Nanobody variants against a Macrococcus DUF1871 protein

The target is a small DUF1871 family protein from Macrococcus. The nanobody's site is a mostly helical surface, with loop residues at its edges and a mix of acidic, polar and aromatic side chains. All structures and binding effects here are model predictions, and experiments might show something different.

Target sequence: MNAAFNIELYKLLADWNPMDFEDKTMADQEIYDCMDIIHQKKEREETIHDIQSVYQYAFDKAPAYDEVARILNQVEQLNQTCEI

Starting nanobody sequence: EVQLVESGGGLVQPGGSLRLSCAASGFDFRISALSWVRQAPGKGLEWVATIHPIGGKTYYVDSVKGRFTISRDNAKKSLYLQMNSLRAEDTAVYYCARVVKRRTALGSTPVIVHRGQGTLVTVSS

Predicted starting complex, target first:
Amino acid sequence: MNAAFNIELYKLLADWNPMDFEDKTMADQEIYDCMDIIHQKKEREETIHDIQSVYQYAFDKAPAYDEVARILNQVEQLNQTCEI
Amino acid sequence: EVQLVESGGGLVQPGGSLRLSCAASGFDFRISALSWVRQAPGKGLEWVATIHPIGGKTYYVDSVKGRFTISRDNAKKSLYLQMNSLRAEDTAVYYCARVVKRRTALGSTPVIVHRGQGTLVTVSS
Repeated sequence: MNAAFNIELYKLLADWNPMDFEDKTMADQEIYDCMDIIHQKKEREETIHDIQSVYQYAFDKAPAYDEVARILNQVEQLNQTCEI
Repeated sequence: EVQLVESGGGLVQPGGSLRLSCAASGFDFRISALSWVRQAPGKGLEWVATIHPIGGKTYYVDSVKGRFTISRDNAKKSLYLQMNSLRAEDTAVYYCARVVKRRTALGSTPVIVHRGQGTLVTVSS
């Protein structure tokens, strides 16, 4: 994994902020967990559920399935850009 | 409405085996962390085992490691506890629970957010 991609991936997930925390660092552990999930490159549906489960376990609240799907589309755009 | 319904408890001799089941509804089972906890007569709740939704990671209290196996079936929304080599000290009411992490500077400990009514396991000659 290249370092530029991981820097941009972190920024994307932190900006997403699905729990709407005023202090975005409140979810840093969960952001890193989501980055690990994305790097595993499992099937899309499983990846969405795994990301939802990170927030569900940490905060007893999870982003909607379609919201996570939209974020993964943005991750896919980022991956294409960083590979060039 | 969240429901967690335990079953499979009963009377068993020491060294025996028993399998507990928990039927879950009213929450998104596949993204939830689940635990078995137990309460021996006259005692407080003791955490027994947890199964995480990601990767099927499992965690056990030291006293049951190697004897108990927690598992889940997301399609059936069911949690299981296989209990082998049972001992008298395993006698308790066993509860199925949905758990969340409490993040603190001292670490994280699962906090019960929902719990069933329990199923009694008696290990006696």

Residues are numbered sequentially along each chain, not by an antibody scheme, and every mutation is in the binder. Each trial is compared with the parent, the best design up to that point.

In the starting design, CDR1 and CDR2 lie along a target helix. Binder R30 rests on target H49, binder I31 on target H49, Q52, S53 and Q56, and binder P53 and I54 on target S53 and D50, respectively. Binder A33 and H52 both meet target Y57. In CDR3, R98 and V100 contact target D60, while K101 and R103 form salt bridges with target E30.

Trial 1 combines R30Y, I31F and P110S, and is predicted to be very harmful. In the parent, binder R30 and I31 sit against the helix around target H49, while binder P110 only grazes target Y57. The variant has no reliable bound pose, so its contacts are unknown. The new rings may be hard to fit against the helix, but this trial cannot separate the three mutations.

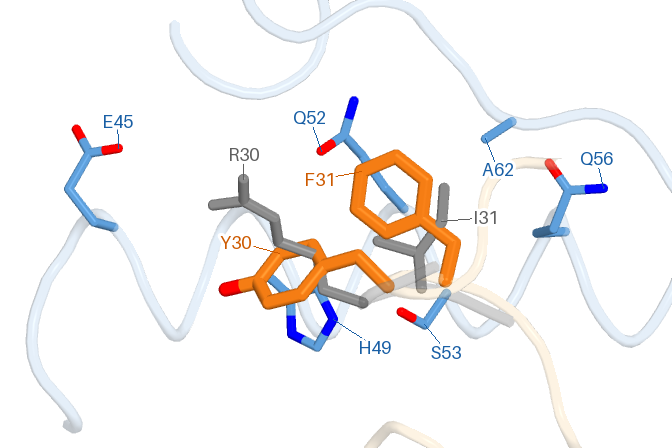
I31F and R30Y near target H49, Q52, S53 and Q56, with old side chains in gray, new ones in orange and target residues in blue. Only one of the repeated predictions is pictured each time, with dashes for its possible hydrogen bonds; some don't hold up in repeat predictions, and the text doesn't count them.

Trial 2 makes I31S, and the modelled interaction gets much weaker. The isoleucine lies across target H49, Q52, S53 and Q56, and with serine the binder cannot be placed with confidence. Even polar helix residues offer carbon surface for packing, and serine is probably too small to cover it.

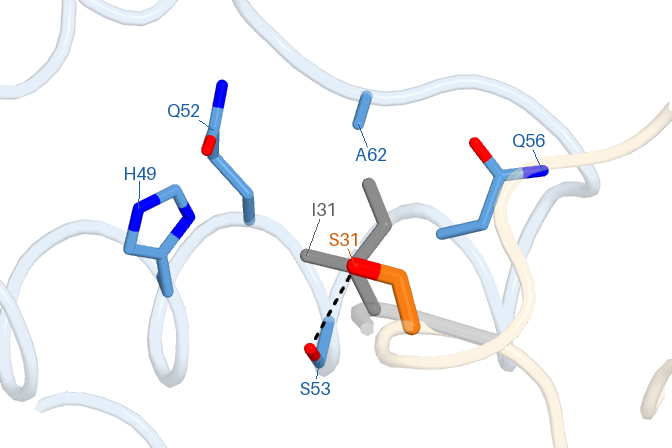
I31S with target H49, Q52, S53 and Q56.

In trial 3, R98F is predicted to do severe harm. Binder R98 forms a salt bridge with target D60, whereas phenylalanine offers a carboxylate neither charge nor a hydrogen bond. No dependable complex emerges, plausibly because that pairing is gone.

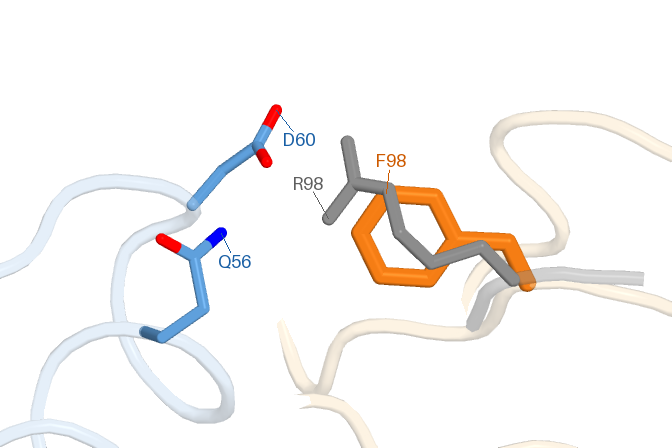
R98F beside target Q56 and D60.

Trial 4, K101F, greatly weakens the modelled interaction. The lysine pairs with target E30, lies against target Y57 and A58, and makes a backbone-to-backbone hydrogen bond with that tyrosine. The variant's pose is uncertain. Phenylalanine could in principle keep the backbone bond, so the lost charge or the rigid ring is the likelier cause.

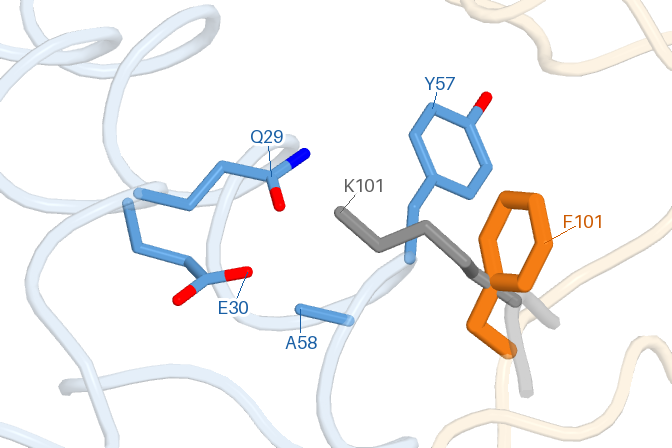
K101F with target E30, Y57 and A58.

Trial 5 joins I31S, I54N and K101F, and the set is predicted to be very harmful. It gives no trustworthy pose, as with I31S and K101F separately. Binder I54 touches target D50 in the parent, but the effect of asparagine there cannot be read alongside two mutations that are each so damaging.

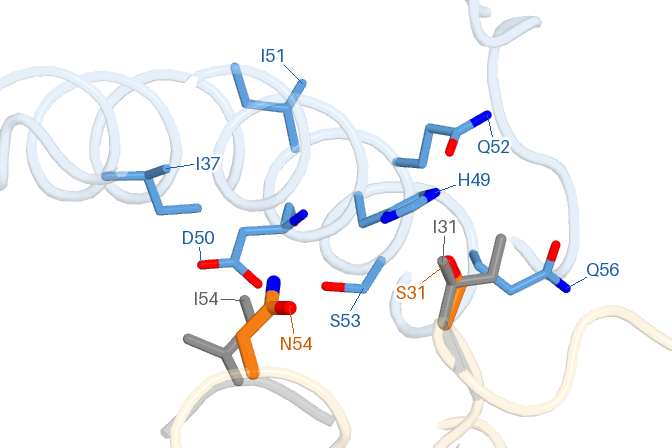
I31S and I54N, with the variant laid onto the parent's pose, near target I37, H49, D50, S53 and Q56.

Trial 6 tests I54V, which is predicted to be harmless but brings no gain. Valine keeps the contact with target D50, and binder R30 picks up a hydrogen bond to target H49. The extra carbon of isoleucine appears dispensable, and the parent stays as it is.

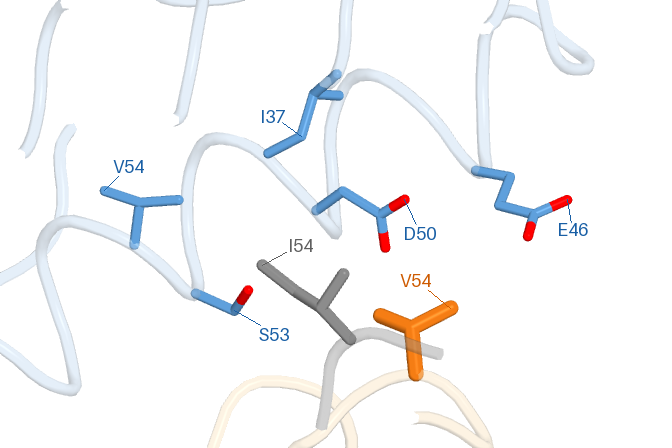
I54V with target I37, D50 and S53.

With I31F alone in trial 7, the modelled interaction becomes far weaker. The isoleucine's fit against target H49, Q52, S53 and Q56 gives way to an unresolved pose. This mutation would be enough to account for trial 1. Since both serine and phenylalanine fare badly, the spot seems to call for a medium-sized aliphatic side chain.

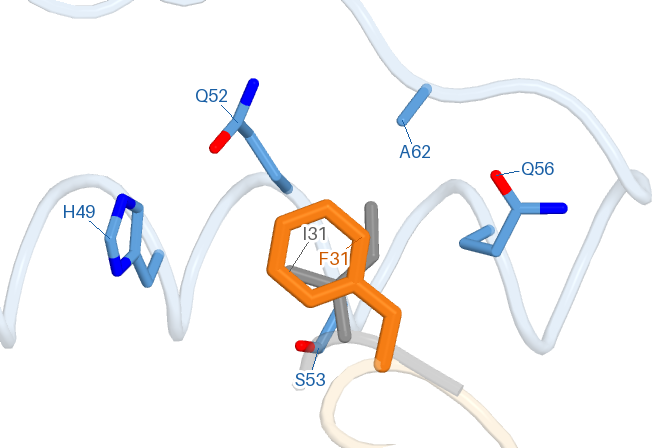
I31F with target H49, Q52, S53 and Q56.

Trial 8 brings together H52G, I54V and K101R, and is predicted to be highly harmful. In the parent, binder H52 and K101 both contact target Y57, but the variant cannot be positioned reliably. I54V is neutral alone, which points to the other mutations or to the combination. Glycine removes a ring from beside the tyrosine and may loosen CDR2, although its effect is not isolated.

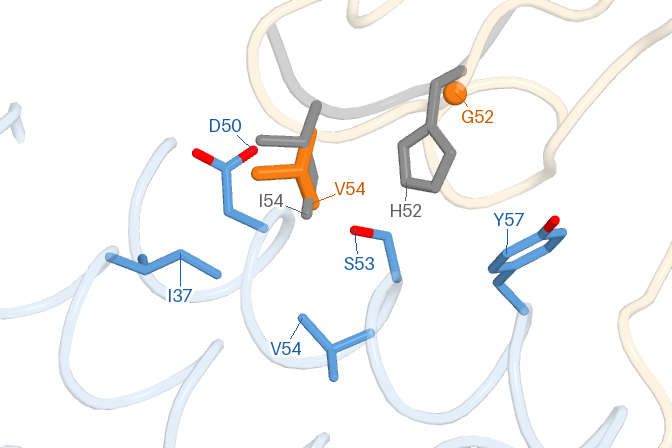
I54V and H52G near target D50, S53 and Y57.

In trial 9, V100Y makes the modelled interaction stronger. Valine reaches only target D60, whereas tyrosine also lies against target Y57 and F59. Elsewhere, binder I54 gains a contact with target S53. A longer side chain with a polar end may better suit this partly aromatic, partly acidic patch. V100Y is carried forward in the new parent.

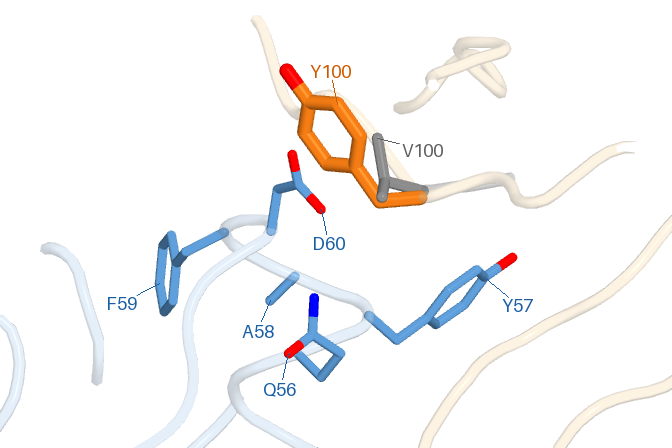
V100Y with target Y57, F59 and D60.

Trial 10, I54L, is predicted to be harmful. Leucine still touches target D50 but trades target S53 for target I37. Isoleucine and the tolerated valine both branch next to the backbone, and leucine branches farther out, so shape may matter here more than hydrophobicity does.

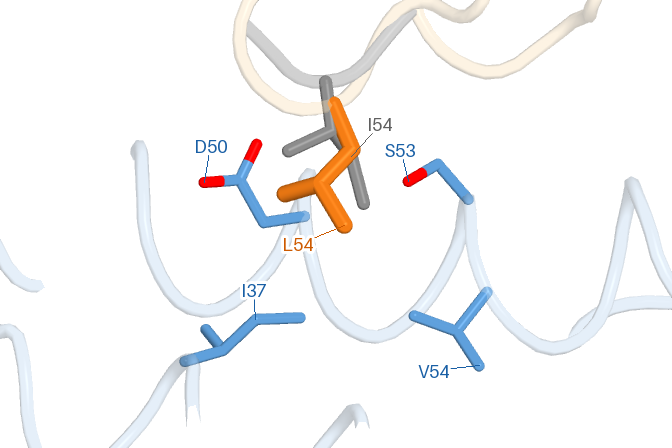
I54L with target I37, D50 and S53.

Trial 11 makes R30S, and the modelled interaction weakens. In this parent, the arginine leans on target H49 and forms a salt bridge with target D50. Serine has only a backbone hydrogen bond to the histidine, which probably does not make up for the lost reach and charge.

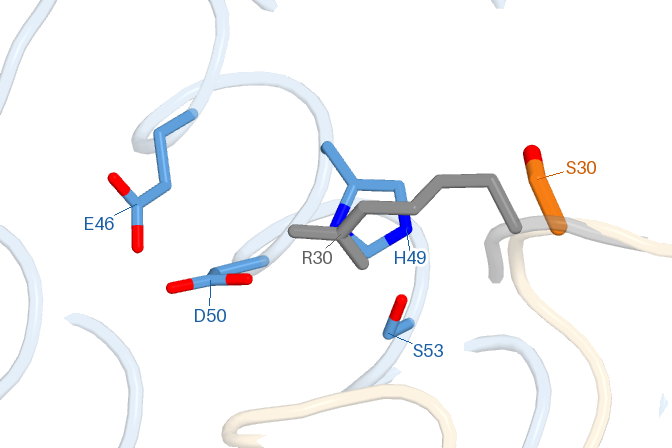
R30S near target E46, H49 and D50.

R98Y, in trial 12, is predicted to be very harmful. The tyrosine forms hydrogen bonds with target Q56 and D60 in place of the salt bridge to that aspartate. Together with R98F, this suggests that a neutral ring is a poor substitute for arginine here, even when it can donate a hydrogen bond.

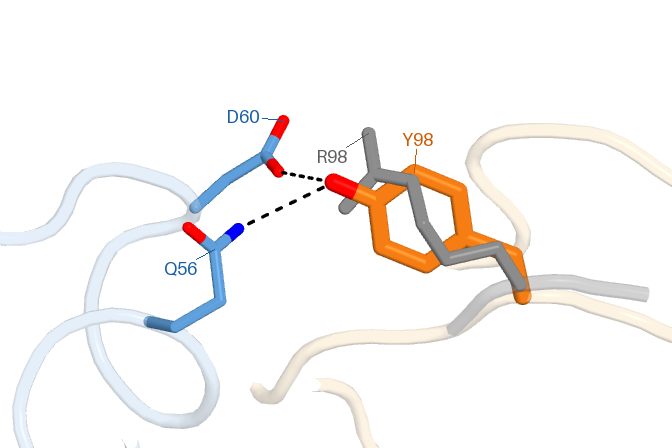
R98Y beside target Q56 and D60.

Trial 13 introduces Y100P, and the modelled interaction gets much weaker. The tyrosine covers target Y57, F59 and D60, while the proline variant has no credible pose. Proline is short and restricts the backbone, so it may also distort CDR3 between binder R98 and K101.

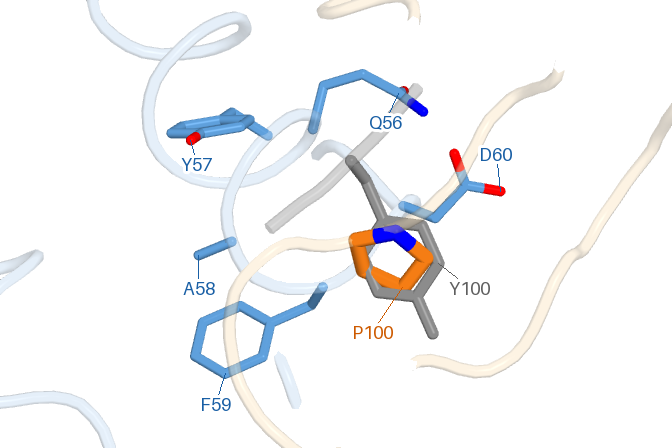
Y100P with target Y57, F59 and D60.

In trial 14, Y100H leaves the modelled interaction about the same. Histidine keeps the contacts with target Y57 and D60 but not with target F59, and binder K101 recovers a salt bridge to target E30 that this parent lacks. The smaller ring seems sufficient, perhaps helped by that pairing. The parent keeps Y100.

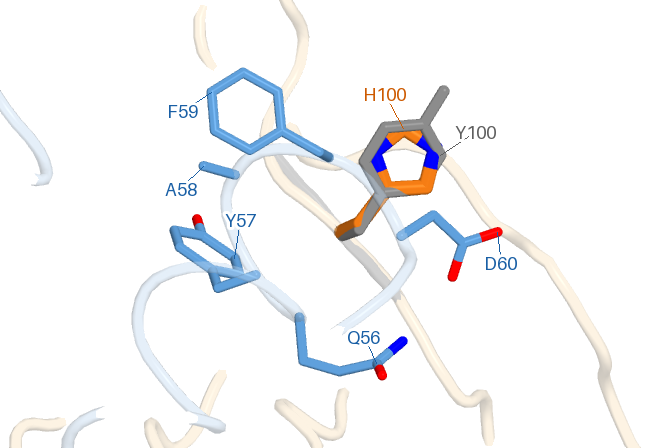
Y100H with target Y57, F59 and D60.

Trial 15 tests S32N, which is predicted to be helpful. This CDR1 serine scarcely reaches target Q56, and the longer asparagine settles against it. The benefit probably comes from closer packing next to binder I31, as no new hydrogen bond is seen. S32N joins V100Y in the parent.

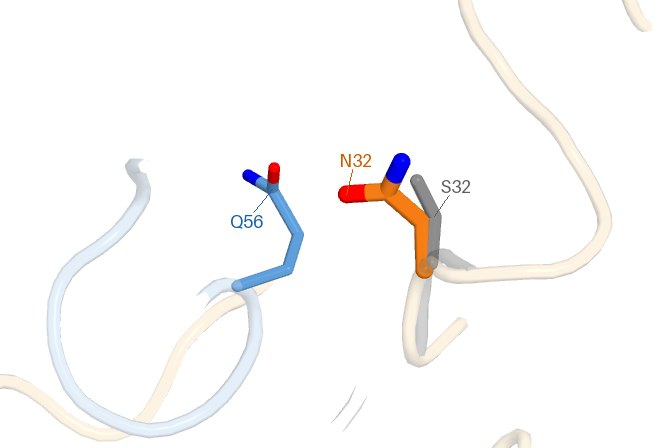
S32N beside target Q56.

Trial 16, Y100Q, is predicted to be harmless, with no real change from the parent. Glutamine retains only the contact with target D60. Meanwhile binder K101 gains the salt bridge to target E30 and a contact with target A58, binder P110 meets target Y57, and binder I54 loses target S53. These shifts may offset one another, and a ring does not appear essential at this position. Y100 is retained.

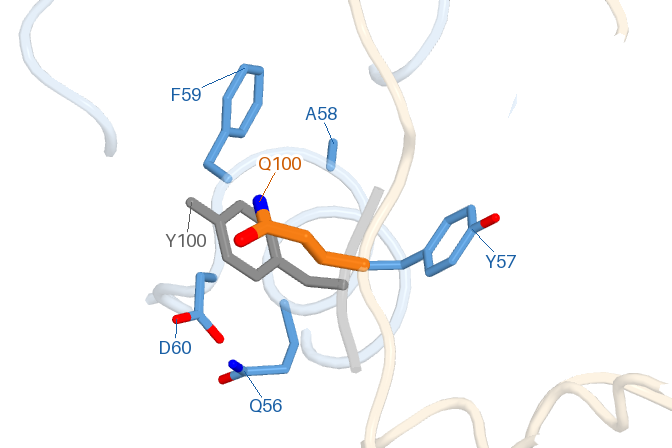
Y100Q with target Y57, F59 and D60.

Trial 17 combines H52F, G55N and V113A, and the modelled interaction gets stronger. Binder F52 rests on target Y57 as the histidine does in the parent. Binder N55 forms a hydrogen bond with target K42, where glycine has no steady contact, and binder position 113 only brushes target D60 with either side chain. Binder K101 regains its salt bridge to target E30, and the hydrogen bond from binder R103 moves from the backbone of target M26 to that of target A58. Binder I54 loses target S53, and binder Y100 loses target F59. The bond to target K42 and a less polar ring beside target Y57 are both plausible contributors, but no mutation can be credited alone. All three are carried forward.

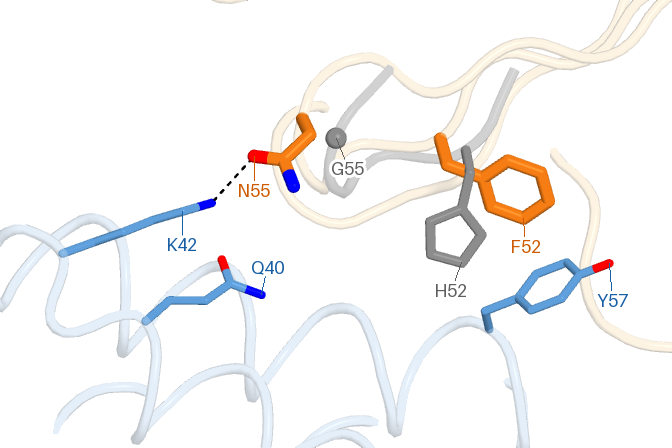
H52F and G55N with target Q40, K42 and Y57.

In trial 18, K101R leaves the modelled interaction essentially unchanged. Arginine reproduces the lysine's salt bridge with target E30, its backbone bond with target Y57 and its packing against target Y57 and A58. Binder R103 turns toward target E30, giving up its contacts with target A58 and F59. Either positive side chain seems to serve, which makes H52G the likelier cause of the loss in trial 8, although the parents differ. The parent keeps K101.

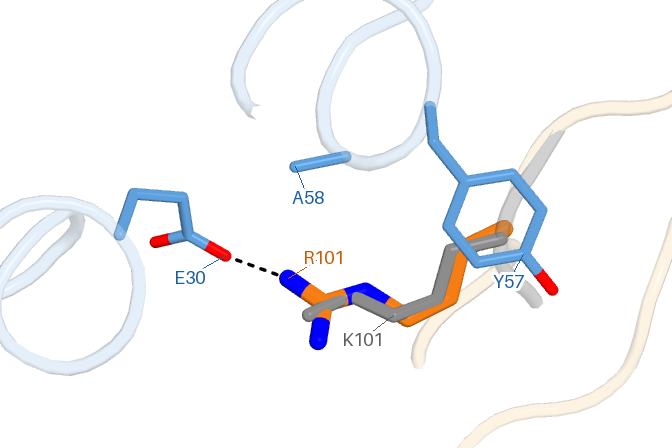
K101R with target E30, Y57 and A58.

The best design overall is the one from trial 17, which carries S32N, H52F, G55N, V100Y and V113A. Its modelled interaction is far stronger than that of the starting design, and its interface is predicted with confidence.

Final nanobody sequence: EVQLVESGGGLVQPGGSLRLSCAASGFDFRINALSWVRQAPGKGLEWVATIFPINGKTYYVDSVKGRFTISRDNAKKSLYLQMNSLRAEDTAVYYCARVYKRRTALGSTPVIAHRGQGTLVTVSS

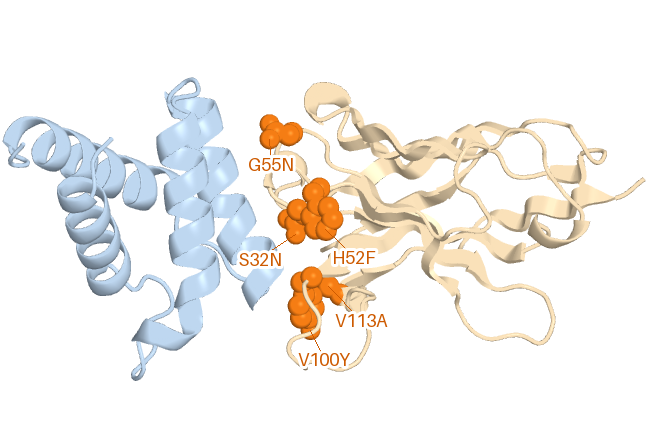
The whole final complex, with the target in pale blue, the binder in pale orange and the side chains that differ from the start as orange spheres.

Against this target, the predictions favor a binder that fits closely along the helix from target H49 to Y57 and meets the nearby acidic residues with positive charge. That means arginine at binder position 98 for target D60, lysine or arginine at 101 for target E30, and arginine in preference to serine at 30, beside target H49 and D50. Along the helix, they favor isoleucine at binder position 31, asparagine at 32, and isoleucine or valine at 54. Binder position 100 suits a longer side chain with a polar group, with tyrosine, histidine and glutamine faring about equally. Binder F52 against target Y57 and binder N55 toward target K42 are favored as part of a set that includes A113.

The changes to avoid in the binder, by these predictions, are neutral aromatic rings in place of the charges at 98 and 101, a much smaller or bulkier residue at 31, leucine at 54, proline at 100 and, less certainly, glycine at 52.